User: The target is the addiction module toxin RelE from an unclassified Candidatus Omnitrophota, possibly just one domain of it.

Target sequence: MRYQLVFTSRAKKDLNRLPASLLDRFTKAFEQIARDPYCGKALKGELHNLFSYRMGDYRIIYQIEKNKVTVIVLKIGHRKDVYK

Starting nanobody, numbered sequentially along the chain: QVQLQESGGGLVQAGGSLRLSCAASGNTSIIINMGWYRQAPGKEREFVAAISISDTTKYADSVKGRFTISRDNAKNTVYLQMNSLKPEDTAVYYCASNLRRYWGQGTQVTVSS

Computed backbone of the complex, before any changes:
Amino acid sequence: MRYQLVFTSRAKKDLNRLPASLLDRFTKAFEQIARDPYCGKALKGELHNLFSYRMGDYRIIYQIEKNKVTVIVLKIGHRKDVYK
Amino acid sequence: QVQLQESGGGLVQAGGSLRLSCAASGNTSIIINMGWYRQAPGKEREFVAAISISDTTKYADSVKGRFTISRDNAKNTVYLQMNSLKPEDTAVYYCASNLRRYWGQGTQVTVSS
């Protein structure tokens, strides 16, 4: 079963700022998340119900809508900045 | 897992226009950009135009002002409107997505003088 990815306005802006050299790696990450969104790390505290997929020093932050078979990509960024 | 299909190529006289289409199918929700490249015989494939997930566009200098890329989000389709065509625009035009990760089969554009 493959999940559909939906990107928020914030995530789209984040994608436009990413170095072009990383886009192939991000595409592989999106393929993996679509195939199994539970492969990411479940976050805790104020970020409970969110997941983080690690790609080097970058993180993809997303929410799983299991009943709609959809992943909402909320933010993408460097690990030191993305949780703010 | 993404398939791309180009259409709209053909033979046209210099100064004329053509509109290319590229329809995406398969796992289209992972597409974050789409674009066009071209390859003339004996030359390397070169960038022509791209459109991002936020509809930001980019063009090669050789086509800027003559070519326009656009997208129909409902159809997962991008278009390349090519105006003021020149013989040096003759090439096979390839649709690509996520920069160079997924490719179509190409469509021939021939511009005669």

Advisor: Every verdict on binding here, like every structure, comes from computation rather than measurement.

User: What does changing the binder's serine 29 to asparagine, in CDR1, do?

Advisor: It is predicted to diminish binding sharply. Ser29 lies against the target's strand at Gln4 and Leu5 and hydrogen bonds to the Leu5 backbone. The mutant cannot be placed reliably, perhaps because a longer side chain does not fit so near the strand.

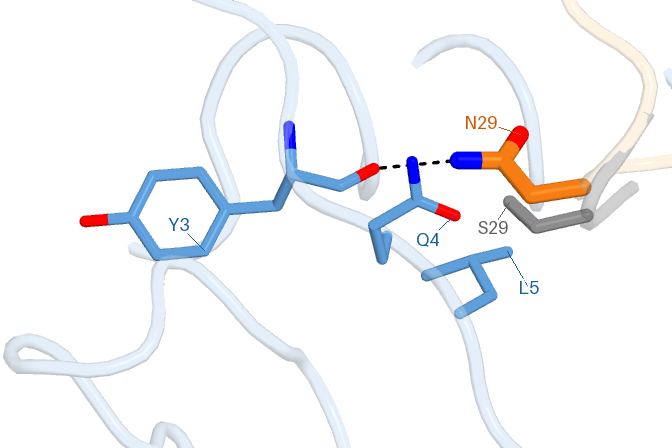
Serine 29 to asparagine beside target Tyr3, Gln4 and Leu5, with the old side chain gray, the new one orange and the target's residues blue. The close-ups each come from a single predicted structure, whose polar contacts are dashed; the text counts only contacts that most of the models share.

User: And next door, isoleucine 30 to proline?

Advisor: That mutant ranks far worse. Ile30 rests on Phe30 and Glu31 of a target helix, while proline leaves the binding position uncertain. It offers less hydrophobic reach and may also distort the loop.

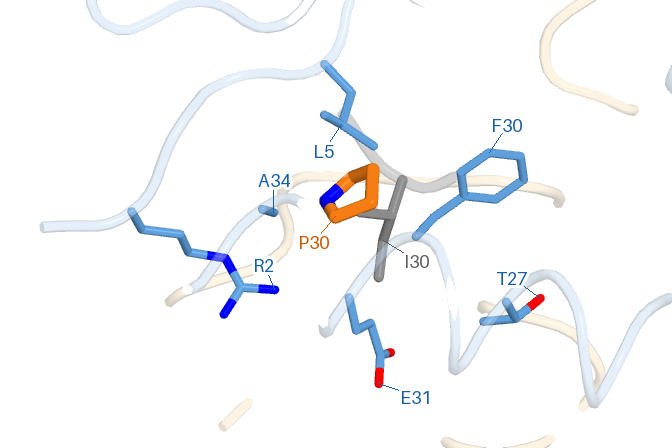
Isoleucine 30 to proline, with target Leu5, Phe30, Glu31 and nearby residues.

User: In CDR3, what about tyrosine 102 to methionine?

Advisor: By the model, it is much less likely to bind. Tyr102 covers the target's Thr27 and hydrogen bonds to Glu31, whereas methionine only grazes Thr27. A flexible chain seems a poor substitute for a broad ring.

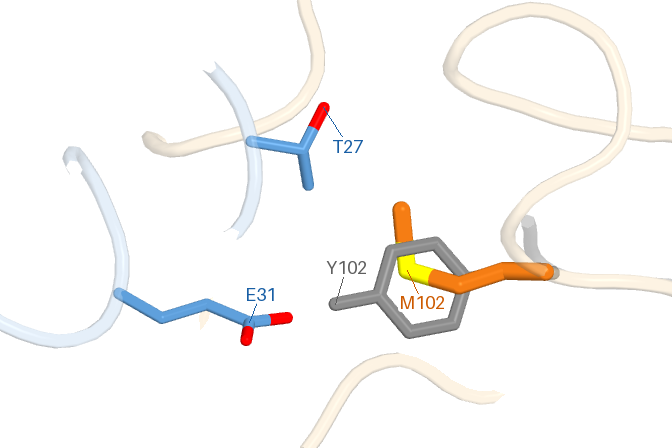
Tyrosine 102 to methionine, with target Thr27 and Glu31.

User: How does isoleucine 32 to phenylalanine, in CDR1, fare?

Advisor: It ranks worse. Ile32 meets the target's hydrophobic Leu15 and Phe30, and phenylalanine keeps both while adding Leu23 and Thr27. Those contacts do not explain the decline, though the ring may crowd the site.

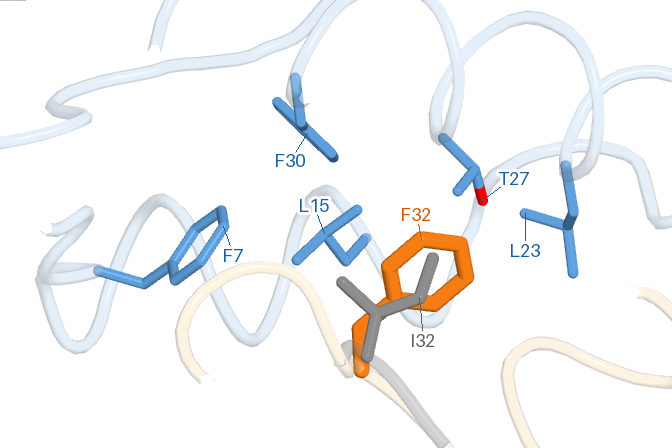
Isoleucine 32 to phenylalanine among target Phe7, Leu15, Leu23, Thr27 and Phe30.

User: What happens with arginine 101 to aspartate, in CDR3?

Advisor: The replacement is predicted to impair binding severely. Arg101 forms salt bridges with the target's Asp24 and Glu31 and lies along Thr27 and Lys28, despite the latter's like charge. No dependable complex emerges with aspartate, which is short and probably repelled by the two acids.

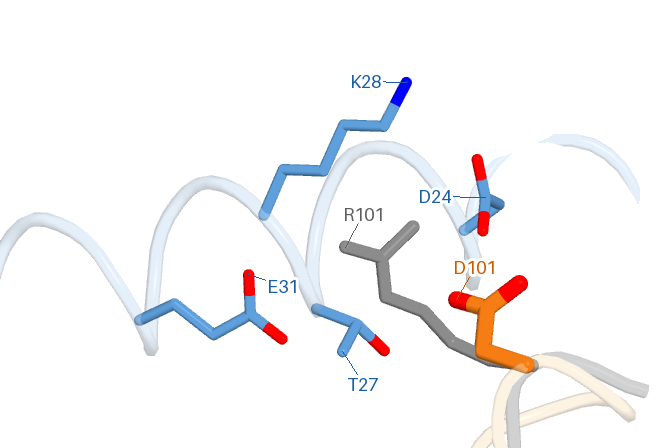
Arginine 101 to aspartate, laid onto the parent's pose, with target Asp24, Thr27, Lys28 and Glu31.

User: And isoleucine 53 to threonine, in CDR2?

Advisor: This one ranks far below the parent. Ile53 nestles among the target's Phe7, Lys12 and Leu15, and the mutant has no trustworthy placement. Threonine, smaller and polar, presumably suits that greasy patch poorly.

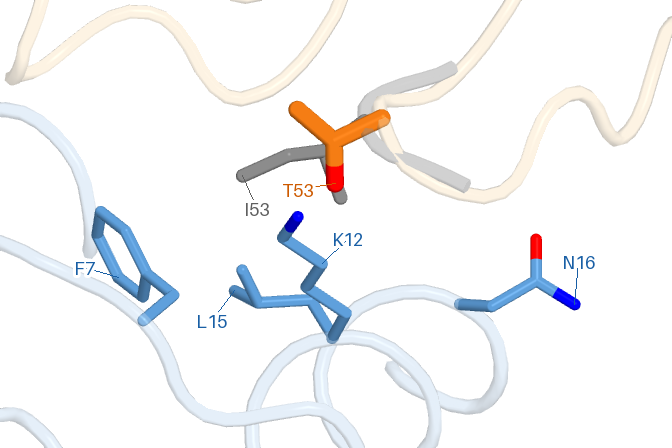
Isoleucine 53 to threonine, with target Phe7, Lys12, Leu15 and Asn16.

User: What about serine 29 to phenylalanine?

Advisor: Predicted binding is greatly diminished. Where serine hydrogen bonds to the target's Leu5 backbone, phenylalanine brings bulk and no hydroxyl, and the docking becomes uncertain. Together with asparagine, this suggests a tight spot suited to a small polar residue.

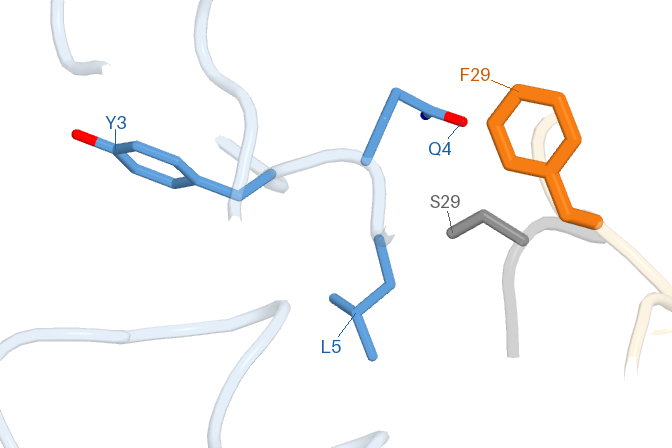
Serine 29 to phenylalanine, laid onto the parent's pose, with target Tyr3, Gln4 and Leu5.

User: How about serine 54 to valine, in CDR2?

Advisor: The mutant is far less likely to bind, by the model. Ser54 hydrogen bonds to the target's Asn16, and with valine no convincing arrangement appears. Its branched side chain may be too wide beside this helix.

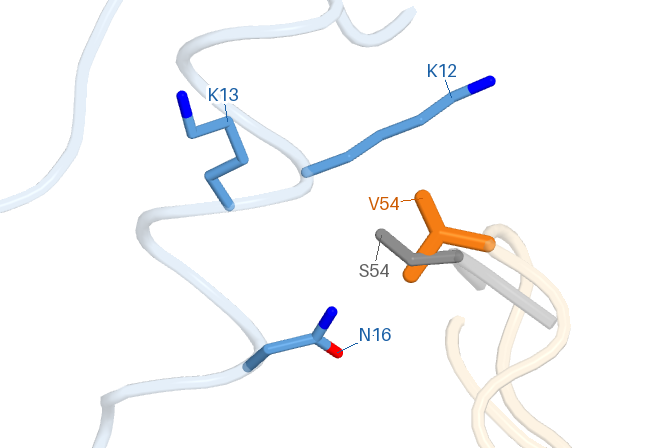
Serine 54 to valine, laid onto the parent's pose, with target Lys12, Lys13 and Asn16.

User: And serine 54 to alanine?

Advisor: It is predicted to boost binding, and this mutant becomes the parent. Alanine gives up serine's hydrogen bond but tucks against the target's Lys12 and Asn16, while the binder's Thr56 gains a bond to Asn16. Small size apparently matters more here than a hydroxyl.

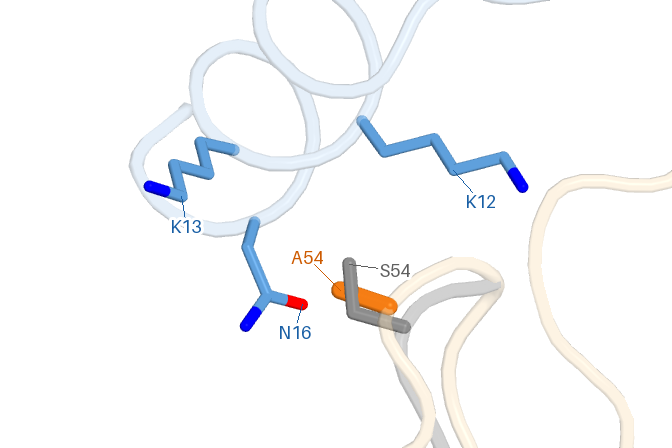
Serine 54 to alanine, with target Lys12, Lys13 and Asn16.

User: What does tyrosine 102 to tryptophan do?

Advisor: It ranks better and is carried forward alongside Ala54. Tryptophan loses tyrosine's hydrogen bond to the target's Glu31 but lies against both that residue and Thr27. Given methionine's result, a broad aromatic face seems to be what counts.

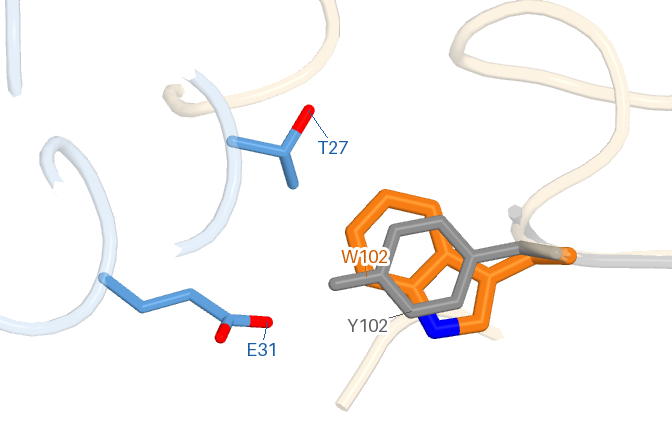
Tyrosine 102 to tryptophan, with target Thr27 and Glu31.

User: On that parent, what about alanine 54 to valine?

Advisor: The replacement is predicted to impair binding badly. Alanine fits against the target's Lys12 and Asn16, but valine again leaves the complex ill defined. Since alanine also lacks a hydroxyl, valine's extra bulk is the likelier problem.

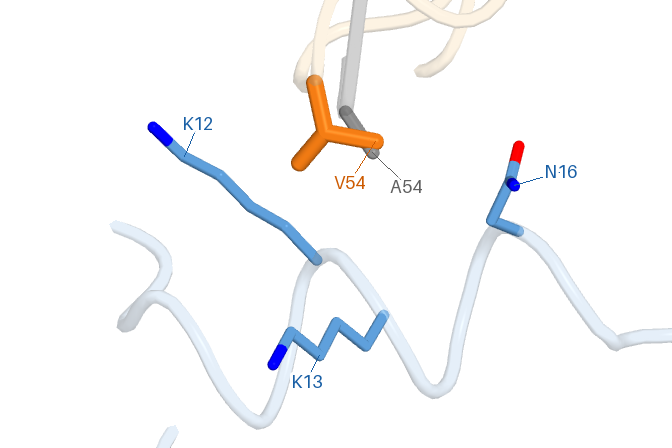
Alanine 54 to valine, laid onto the parent's pose, with target Lys12, Lys13 and Asn16.

User: And isoleucine 30 to threonine?

Advisor: It ranks much worse. The binder shifts, and Thr30 meets the target's Arg2 instead of Phe30 and Glu31. The binder's Ser29 loses its hold on Leu5, backbone bond included, and Ile32 leaves Leu15. New hydrogen bonds from the binder's Asn33 to Thr27 and Asn98 to Glu31, plus contact between Ala54 and Leu15, do not compensate. Isoleucine's hydrophobic bulk probably anchors CDR1.

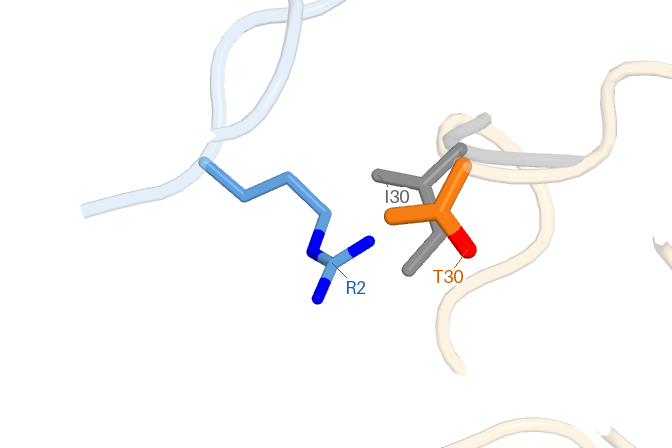
Isoleucine 30 to threonine, with the old binder laid onto the new pose, beside target Arg2.

User: How does arginine 101 to glutamine fare?

Advisor: By the model, binding becomes much less likely. Glutamine cannot form arginine's salt bridges to the target's Asp24 and Glu31, and the mutant's position is unresolved. It may offer too little surface along the helix to make up for them.

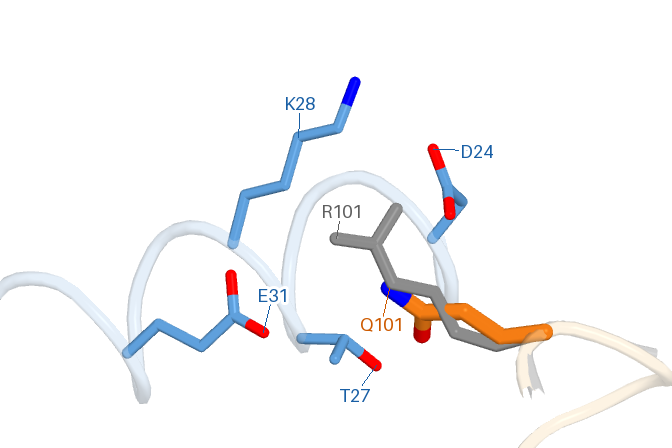
Arginine 101 to glutamine, laid onto the parent's pose, with target Asp24, Thr27, Lys28 and Glu31.

User: And arginine 101 to tyrosine?

Advisor: This is predicted to improve binding, so Tyr101 joins Ala54 and Trp102 in the parent. The salt bridges go, but the ring lies along the target's Asp24, Thr27 and Lys28 and hydrogen bonds to Glu31, with no positive charge beside Lys28. Elsewhere, the binder's Ile32 reaches Phe7 and Ala54 loses touch with Asn16. The site seems to reward a large side chain that spans the helix and bonds to Glu31, charged or not.

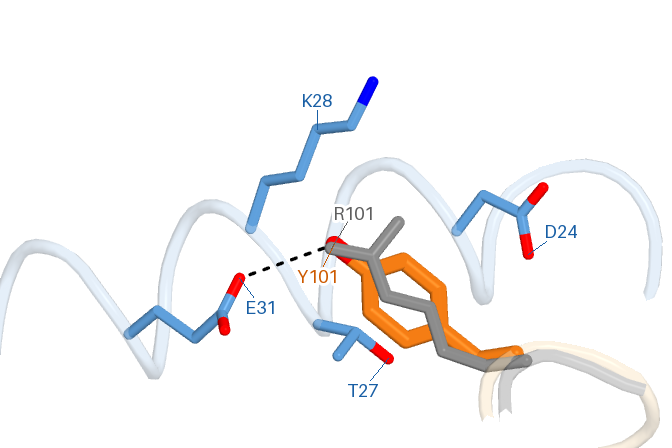
Arginine 101 to tyrosine, with target Asp24, Thr27, Lys28 and Glu31.

User: What about serine 52 to valine, in CDR2?

Advisor: The mutant ranks far worse. Ser52 hydrogen bonds to the target's Asn16, which valine merely brushes, and the binder's Ile32 loses its contact with Phe7. Either the missing hydroxyl or the added bulk could be responsible.

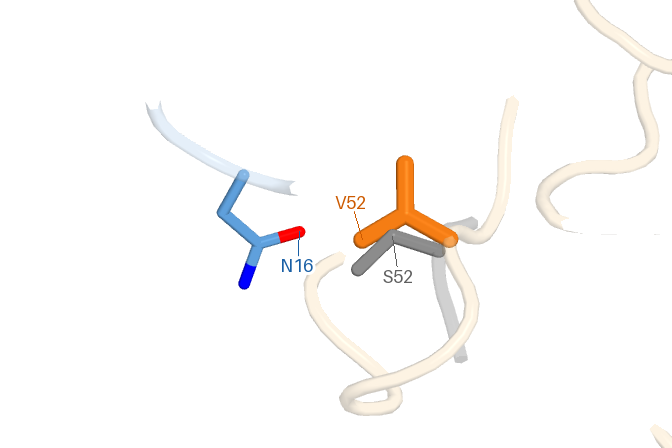
Serine 52 to valine, with target Asn16.

User: And tyrosine 101 to aspartate?

Advisor: It is predicted to diminish binding steeply. The ring that covers the target's helix and bonds to Glu31 is gone, and no reliable complex forms in the prediction. Once more, a short acid seems mismatched with Asp24 and Glu31.

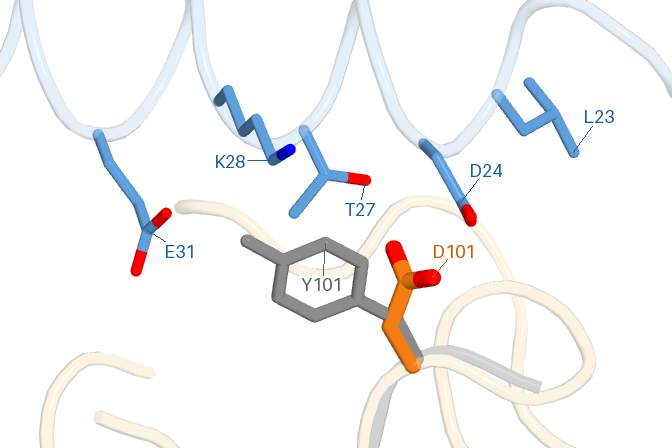
Tyrosine 101 to aspartate, laid onto the parent's pose, with target Leu23, Asp24, Thr27, Lys28 and Glu31.

User: What does leucine 99 to methionine, in CDR3, do?

Advisor: It ranks about level with the parent, so leucine stays. Leu99 touches the target's Ala20 and Leu23, and methionine keeps only Leu23. Either hydrophobic side chain appears adequate.

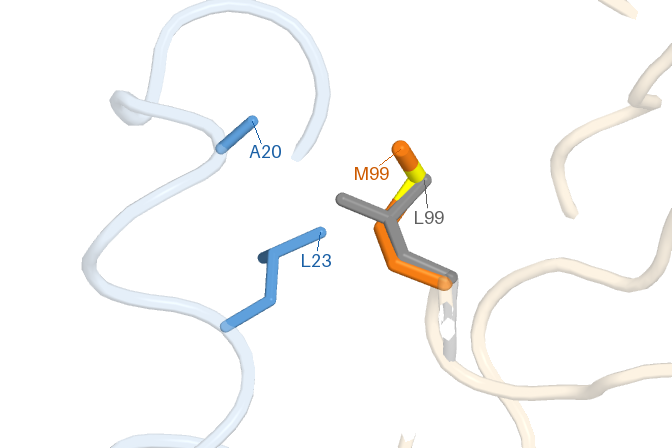
Leucine 99 to methionine, with target Ala20 and Leu23.

User: How about asparagine 27 to arginine, in CDR1?

Advisor: The model makes this mutant far less likely to bind. Asn27 sits against the target's Arg2 and hydrogen bonds to it, whereas the mutant cannot be positioned with any assurance. Repulsion between the two arginines is a plausible cause.

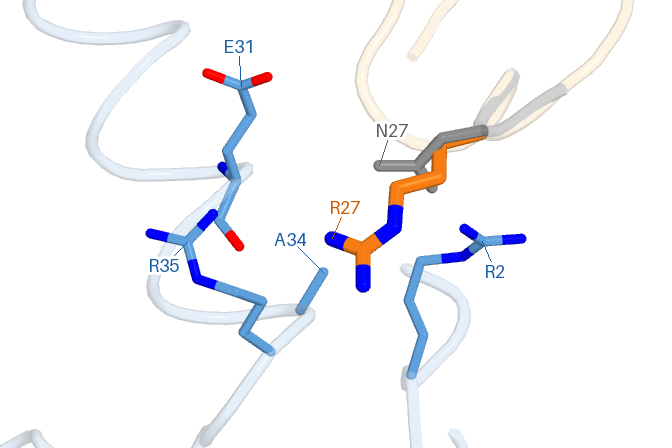
Asparagine 27 to arginine, laid onto the parent's pose, with target Arg2, Glu31, Ala34 and Arg35.

User: Which design is best overall?

Advisor: The one combining serine 54 to alanine, tyrosine 102 to tryptophan and arginine 101 to tyrosine. It ranks far better than the start, and its interface is predicted with confidence.

Final sequence: QVQLQESGGGLVQAGGSLRLSCAASGNTSIIINMGWYRQAPGKEREFVAAISIADTTKYADSVKGRFTISRDNAKNTVYLQMNSLKPEDTAVYYCASNLRYWWGQGTQVTVSS

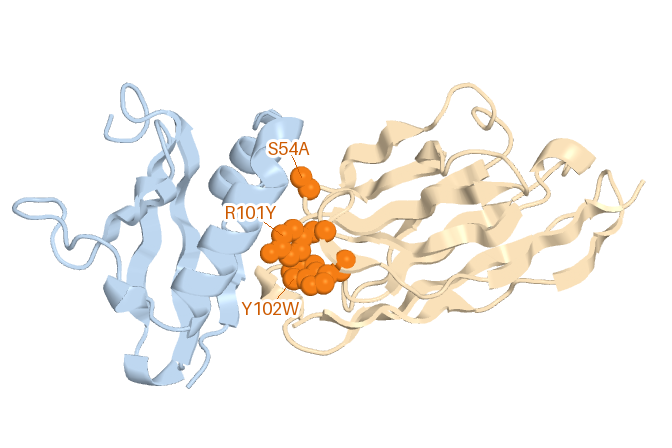
The whole final complex, with the target pale blue, the binder pale orange and side chains that differ from the start as orange spheres.

User: What does this target want from a binder?

Advisor: The predictions favor a hydrophobic center, with the binder's Ile30, Ile32 and Ile53 covering the target's Phe7, Leu15 and Phe30, and leucine or methionine at 99 against Leu23. In CDR3 they favor aromatics, Tyr101 and Trp102, over the target's Thr27, with Tyr101 bonding to Glu31.

Around these, they favor compact binder residues: Asn27 bonding to Arg2, Ser29 to the Leu5 backbone, Ser52 and Thr56 to Asn16, and Ala54 beside Lys12. The binder's Asn98 also bonds to Thr27, but neither it nor Thr56 is tested by replacement.

They argue against larger side chains at binder positions 29, 32, 52 and 54, threonine at 30 or 53, proline at 30, arginine at 27, aspartate or glutamine at 101, and methionine at 102.